# Shaping a nanobody against a mycobacterial O-methyltransferase

How can one binder cover a greasy helix, satisfy the backbone groups of a strand and accommodate the charges nearby? That is the problem posed by this site on a Family 3 O-methyltransferase from Mycobacterium. All structures and binding effects described here are computed, not measured.

Target sequence: MAGPVDFVLLDGWKDMYLPVVKLLEPQLSPGALIVADNTEMADTQPYLDYVRNTENGYVSVNFRAREADSMEISCRV

Starting nanobody: QVQLQESGGGLVQAGGSLRLSCAASGRFSGPYISGWFRQAPGKEREFVAAVFSSSGSTYNADSVKGRFTISRDNAKNTVSLQMNSLKPEDTAVYYCAALRLSTRITEESYYWGQGTQVTVSS

Numbering runs sequentially along each chain, without an antibody scheme. Initially, the binder's CDR1, CDR2 and framework meet the target's helical stretch from M16 to L24, while CDR3 runs along target L9 and the following loop. Each trial changes the parent, the best binder so far, and is compared with it.

## I33F+F52T+I105K+E107L

What is the predicted effect of these changes on binding?

Strongly negative. In the parent, I33 touches target L23 and F52 covers target L24 and Q27. In CDR3, I105 makes backbone hydrogen bonds to target L9, D11 and G12, and E107 rests on target G12 and W13. The variant has no reliable pose, so no single cause emerges.

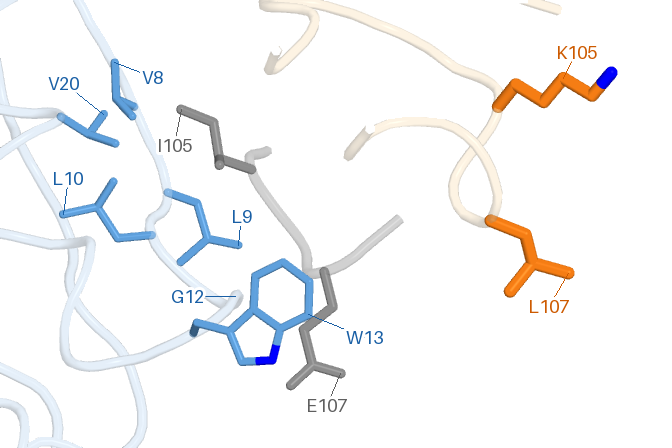
I105K and E107L, overlaid on the parent's pose near target L9, G12 and W13, with old side chains gray, new ones orange and target residues blue. Only one of the repeated predictions is pictured each time, with dashes for its possible hydrogen bonds; the text follows the consensus of the predictions, so the two can differ.

## P31W+F52S+S54T

Is this variant predicted to lose affinity?

No, it gains a great deal. P31 in CDR1 touches only target M1, whereas tryptophan spreads over M1, A2, G3, V5 and Q27 and adds a backbone hydrogen bond to M1. In CDR2, S52 gives up phenylalanine's packing and T54 grazes target Q27. The broad indole ring plausibly helps, though it is not tested alone. This becomes the parent.

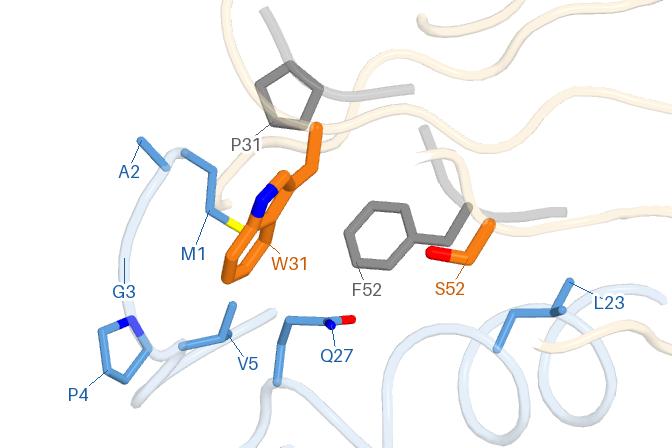
P31W and F52S near target M1, V5, L23 and Q27.

## I33V+R104L

Is modelled binding worse or better here?

Much worse. V33 still touches target L23 and L104 still touches target L9, but leucine cannot reproduce arginine's salt bridge to target D11. Losing that charge pair is a likely contributor.

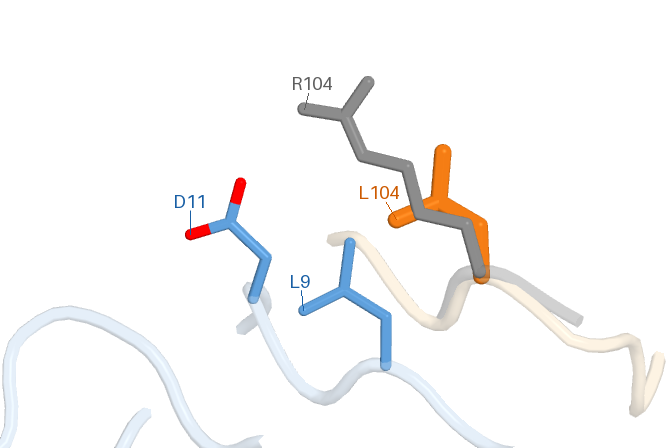
R104L beside target L9 and D11.

## S55R+T58G+T106Q+E107W

Is this variant predicted to improve on the parent?

No, it is a large step backward. The parent's S55 contacts target P26, T58 and T106 lie at the margins, and E107 hydrogen-bonds to target W13. Tryptophan lacks that carboxylate, but without a dependable pose the cause stays open.

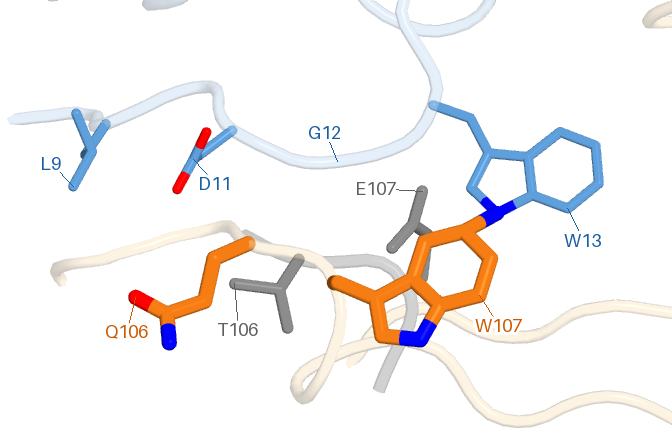
E107W and T106Q near target D11, G12 and W13.

## A50E+T54V+T106R

What do these changes do to computed affinity?

They lower it sharply. All three original residues only brush the target, and the variant finds no convincing pose. A50 borders target L23, a hydrophobic neighbor that may suit glutamate poorly.

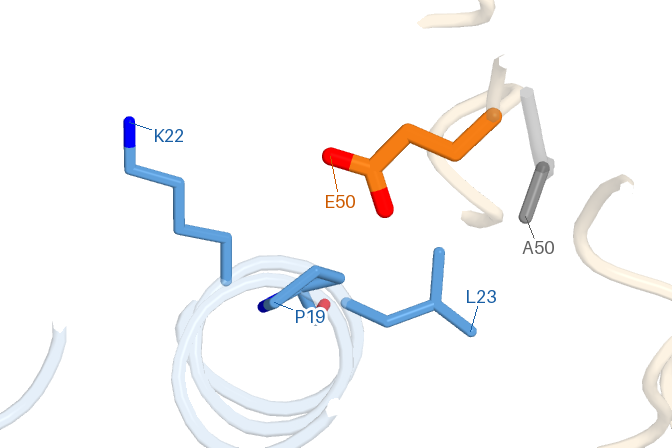
A50E near target P19, K22 and L23.

## I33L+S57R+T103D

How do these changes affect predicted binding?

Negatively. L33 extends from target L23 to L24 and Q27, R57 hydrogen-bonds to the backbone of target P26, and D103 keeps the backbone bond to target L9. However, the binder's W31 and S55 lose contacts, which may offset the gains.

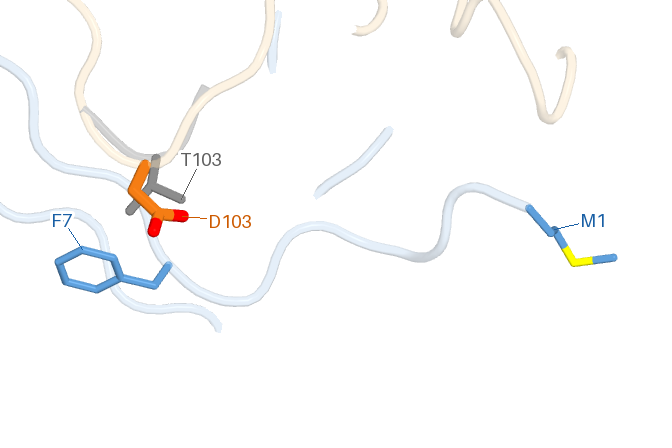
T103D near target M1 and F7.

## L101F+T103I+I105L

Does this variant lose modelled affinity?

Yes, heavily. In CDR3, F101 turns glancing contacts into packing on target M1, V5, V8 and L24, I103 adds target F7, and L105 keeps isoleucine's contacts. The binder's W31 loses its backbone bond, but the contacts hardly explain so large a drop.

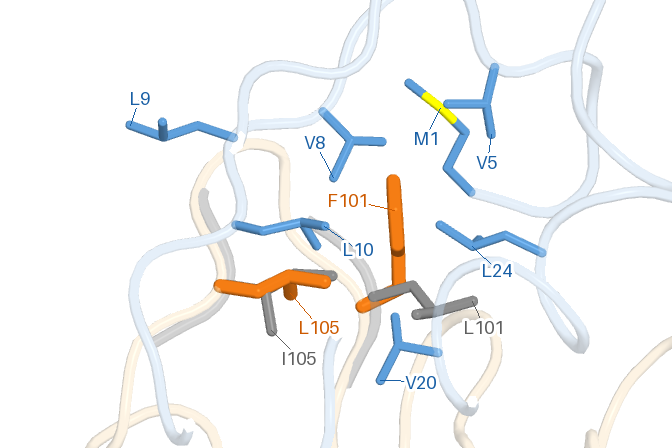
I105L and L101F among target V5, V8, L10 and L24.

## G30S+Y59D

Is binding expected to be worse or better?

Worse. S30 loses glycine's faint touch on target M1. Y59 in CDR2 lies across target P19, K22 and L23, while the shorter aspartate reaches only L23. Removing the ring probably costs helix coverage in this pose.

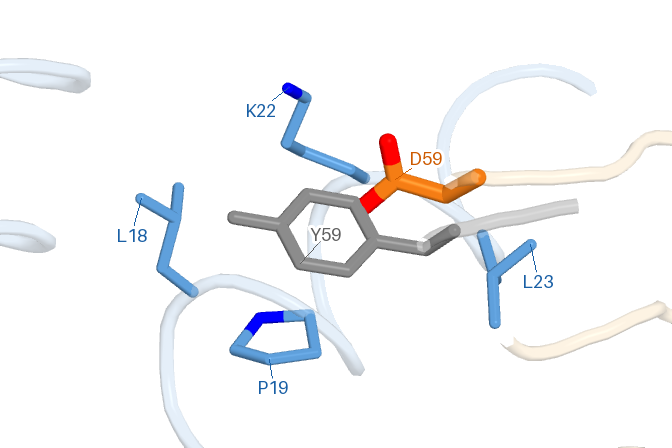
Y59D beside target P19, K22 and L23.

## G30S+S34M

Does the prediction put this variant ahead of the parent?

Yes, it is an improvement. Neither new CDR1 residue touches the target steadily, and the binder's W31 and E107 each lose a hydrogen bond, so contacts do not explain the gain. An effect within the nanobody is possible. Both changes are carried forward.

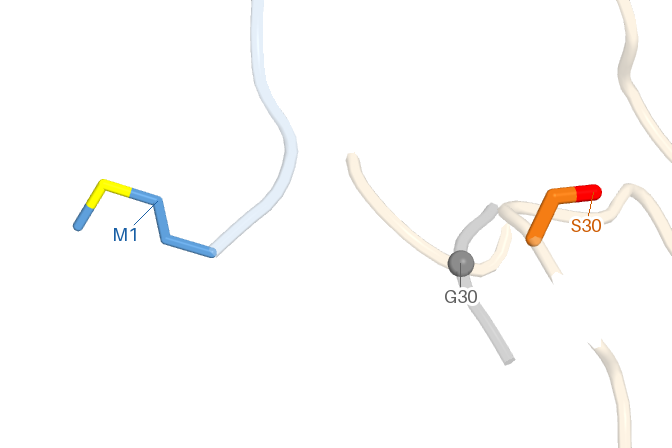
G30S near target M1.

## Y59D+T103D+T106S

What happens to predicted affinity?

It falls steeply. D59 forms a salt bridge with target K22 but gives up tyrosine's packing on P19 and K22. D103 keeps its backbone bond and S106 remains peripheral. An exposed charge pair may be poor compensation for the ring.

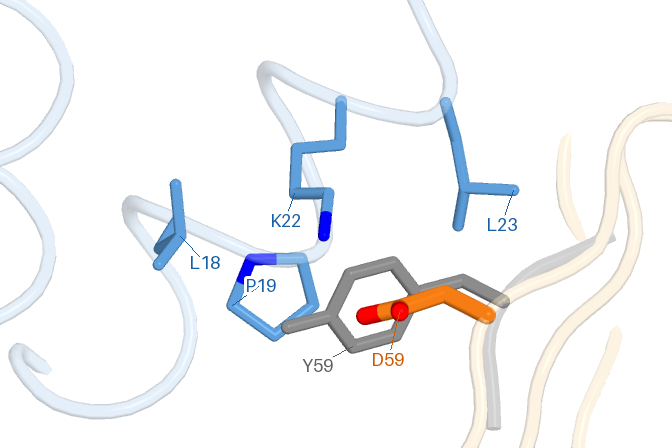
Y59D with target P19, K22 and L23.

## W31P+T54S+L99A+T106R

What is the computed effect on binding?

Strongly negative, with no trustworthy pose. The changes shrink the side chains that rest on target M1 and A2 (W31), Q27 (T54) and V20 (L99), and put a charge at the marginal position 106. Lost packing is a plausible cause.

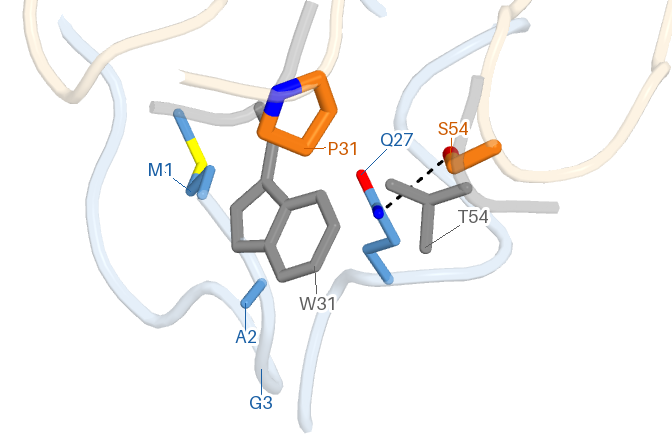
W31P and T54S near target M1, A2 and Q27.

## V51L+E107L

Is affinity predicted to drop?

Yes, greatly. Position 51 grazes target L23 either way. L107 leaves glutamate's place on target G12 and W13 for L9 and D11, and the binder's L99 loses target V20. This suggests a disturbed CDR3 fit.

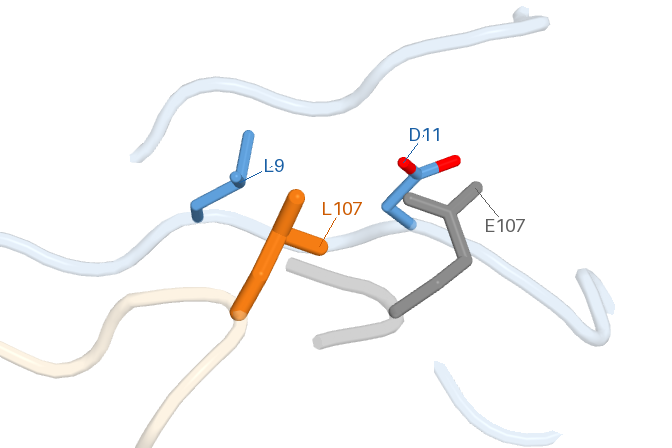
V51L's companion change E107L near target L9 and D11, with the parent overlaid on the new pose.

## V51L+S52D+Y59G+E107R

Is computed binding worse or better?

Far worse. L51 loses touch with the target, D52 settles on target Q27, and R107 retains G12 and W13 despite the reversed charge. Glycine abandons tyrosine's packing on the target helix, one possible source of the loss.

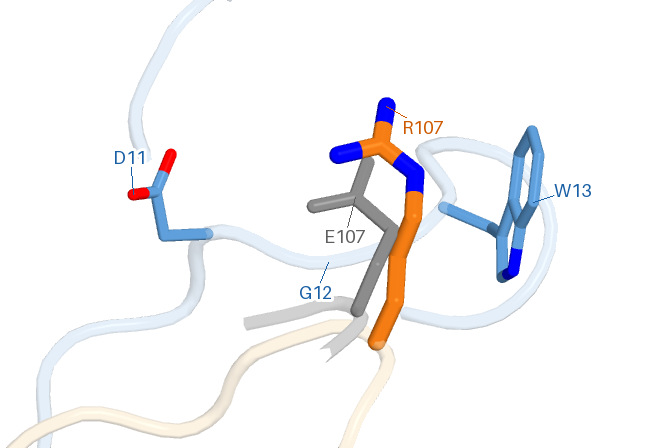
E107R near target D11, G12 and W13.

## I33L+S57R+Y59D+T103D

Is this combination predicted to outdo the parent?

Yes, it binds better in the model, and the pose shifts. L33 moves from target L23 to L24 and Q27, while framework F37 moves from target M16 to P19 and L23. D59 trades tyrosine's helix contacts for target P26, despite the like charge of nearby E25. R57 only skims P26, D103 keeps its backbone bond, and S30 gains a hydrogen bond to the backbone of target A2.

Each change has appeared in a losing variant, so their value seems to depend on context and pose. This becomes the parent.

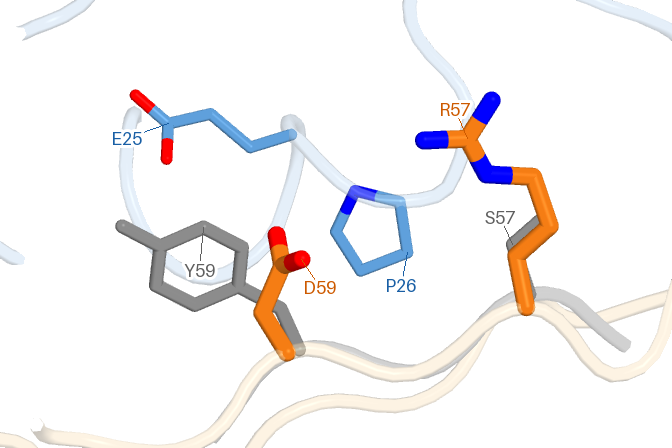
Y59D and S57R near target E25 and P26, with the parent overlaid on the new pose.

## S53T+R104K+E107S

What do these changes do to modelled affinity?

They cut it substantially, and the pose moves. T53 in CDR2 loses serine's hydrogen bonds to target Q27. K104, though still positive, loses the salt bridge to target D11, and S107 only brushes target W13. Even conservative changes can evidently undo polar contacts.

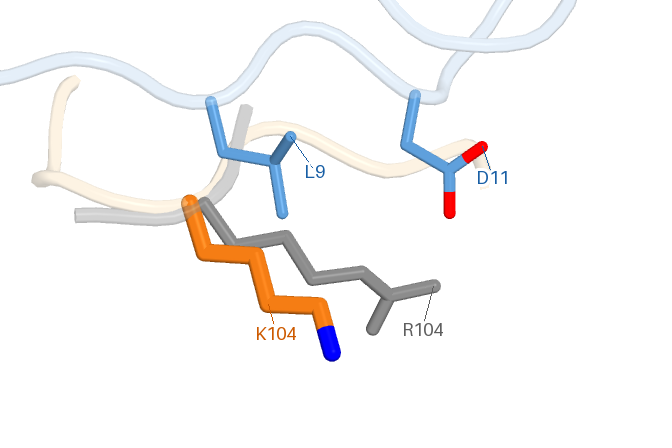
R104K beside target L9 and D11.

## G35A+S53T

How does this pair affect predicted binding?

Very negatively. Position 35 exchanges a faint contact with target L23 for one with M16, and T53 again loses target Q27 as the pose shifts. Both S53T variants behave alike, suggesting that threonine's extra methyl fits poorly, though neither isolates it.

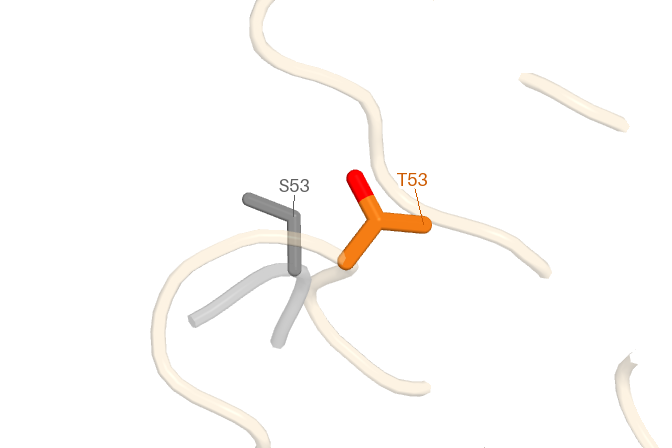
S53T with the parent overlaid on the new pose and no target residue close enough to draw.

## L33I+D59Y

Is this double reversion expected to lose affinity?

Yes, by a wide margin. I33 keeps target L24 and Q27 and adds L23. Y59 removes the like-charge pairing and contacts target E25 and P26, without regaining P19 or K22. The binder's Y110 loses its hydrogen bond to the backbone of target W13, but contacts explain the drop poorly.

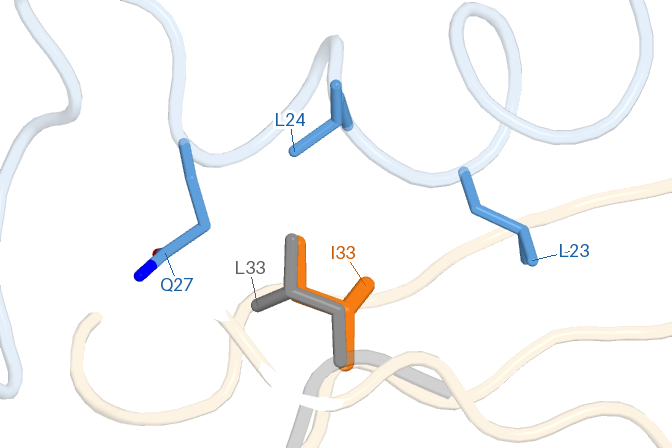
L33I among target L23, L24 and Q27.

## S102I+D103Y+I105S

Is predicted binding worse or better?

Much worse, and no credible pose emerges. S102 grazes target V8, D103 pairs with the backbone of target L9, and I105 combines backbone bonds with packing on target L10 and V20. Serine would forfeit that hydrophobic bulk, which may unseat CDR3.

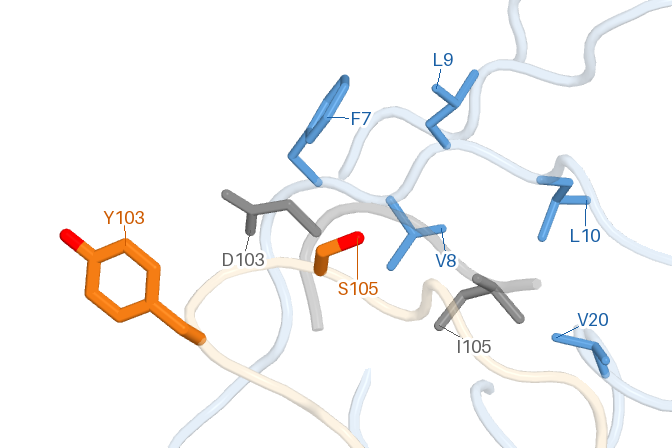
I105S and D103Y near target L9, L10 and V20, overlaid on the parent's pose.

## What this target wants

The best design carries G30S+P31W+I33L+S34M+F52S+S54T+S57R+Y59D+T103D. It has a confidently modelled interface and is predicted to bind far better than the start.

Final sequence: QVQLQESGGGLVQAGGSLRLSCAASGRFSSWYLMGWFRQAPGKEREFVAAVSSTSGRTDNADSVKGRFTISRDNAKNTVSLQMNSLKPEDTAVYYCAALRLSDRITEESYYWGQGTQVTVSS

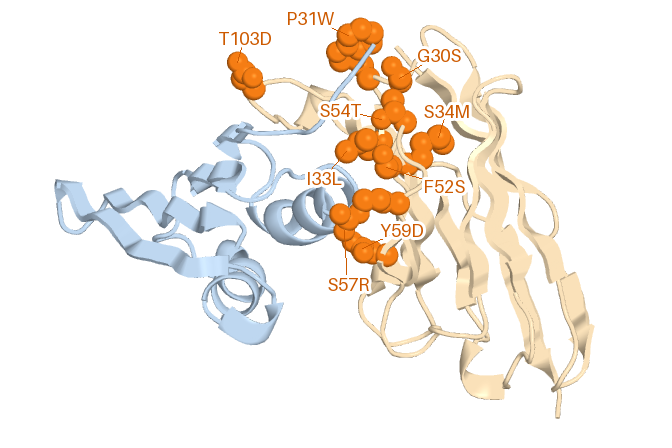
The final complex, with the target pale blue, the binder pale orange and side chains differing from the start as orange spheres.

The predictions favor a CDR3 whose backbone, at positions 103 and 105, pairs with target L9, D11 and G12. They favor arginine at 104 for target D11, with E107 and Y110 against target W13. Hydrophobic F37, L99 and I105 cover the target helix around P19, V20 and L23, and L33 meets target L24. A broad aromatic at 31 covers the target's N-terminus, while serines at 52 and 53 hydrogen-bond to target Q27.

Position 59 appears to depend on context: tyrosine is favored in the earlier pose, and aspartate, alongside L33, in the shifted one. Although these lessons come from combined changes, the predictions argue against replacing R104, S53, I105 or E107, and against assuming that extra hydrophobic contact or a new salt bridge is enough to improve binding.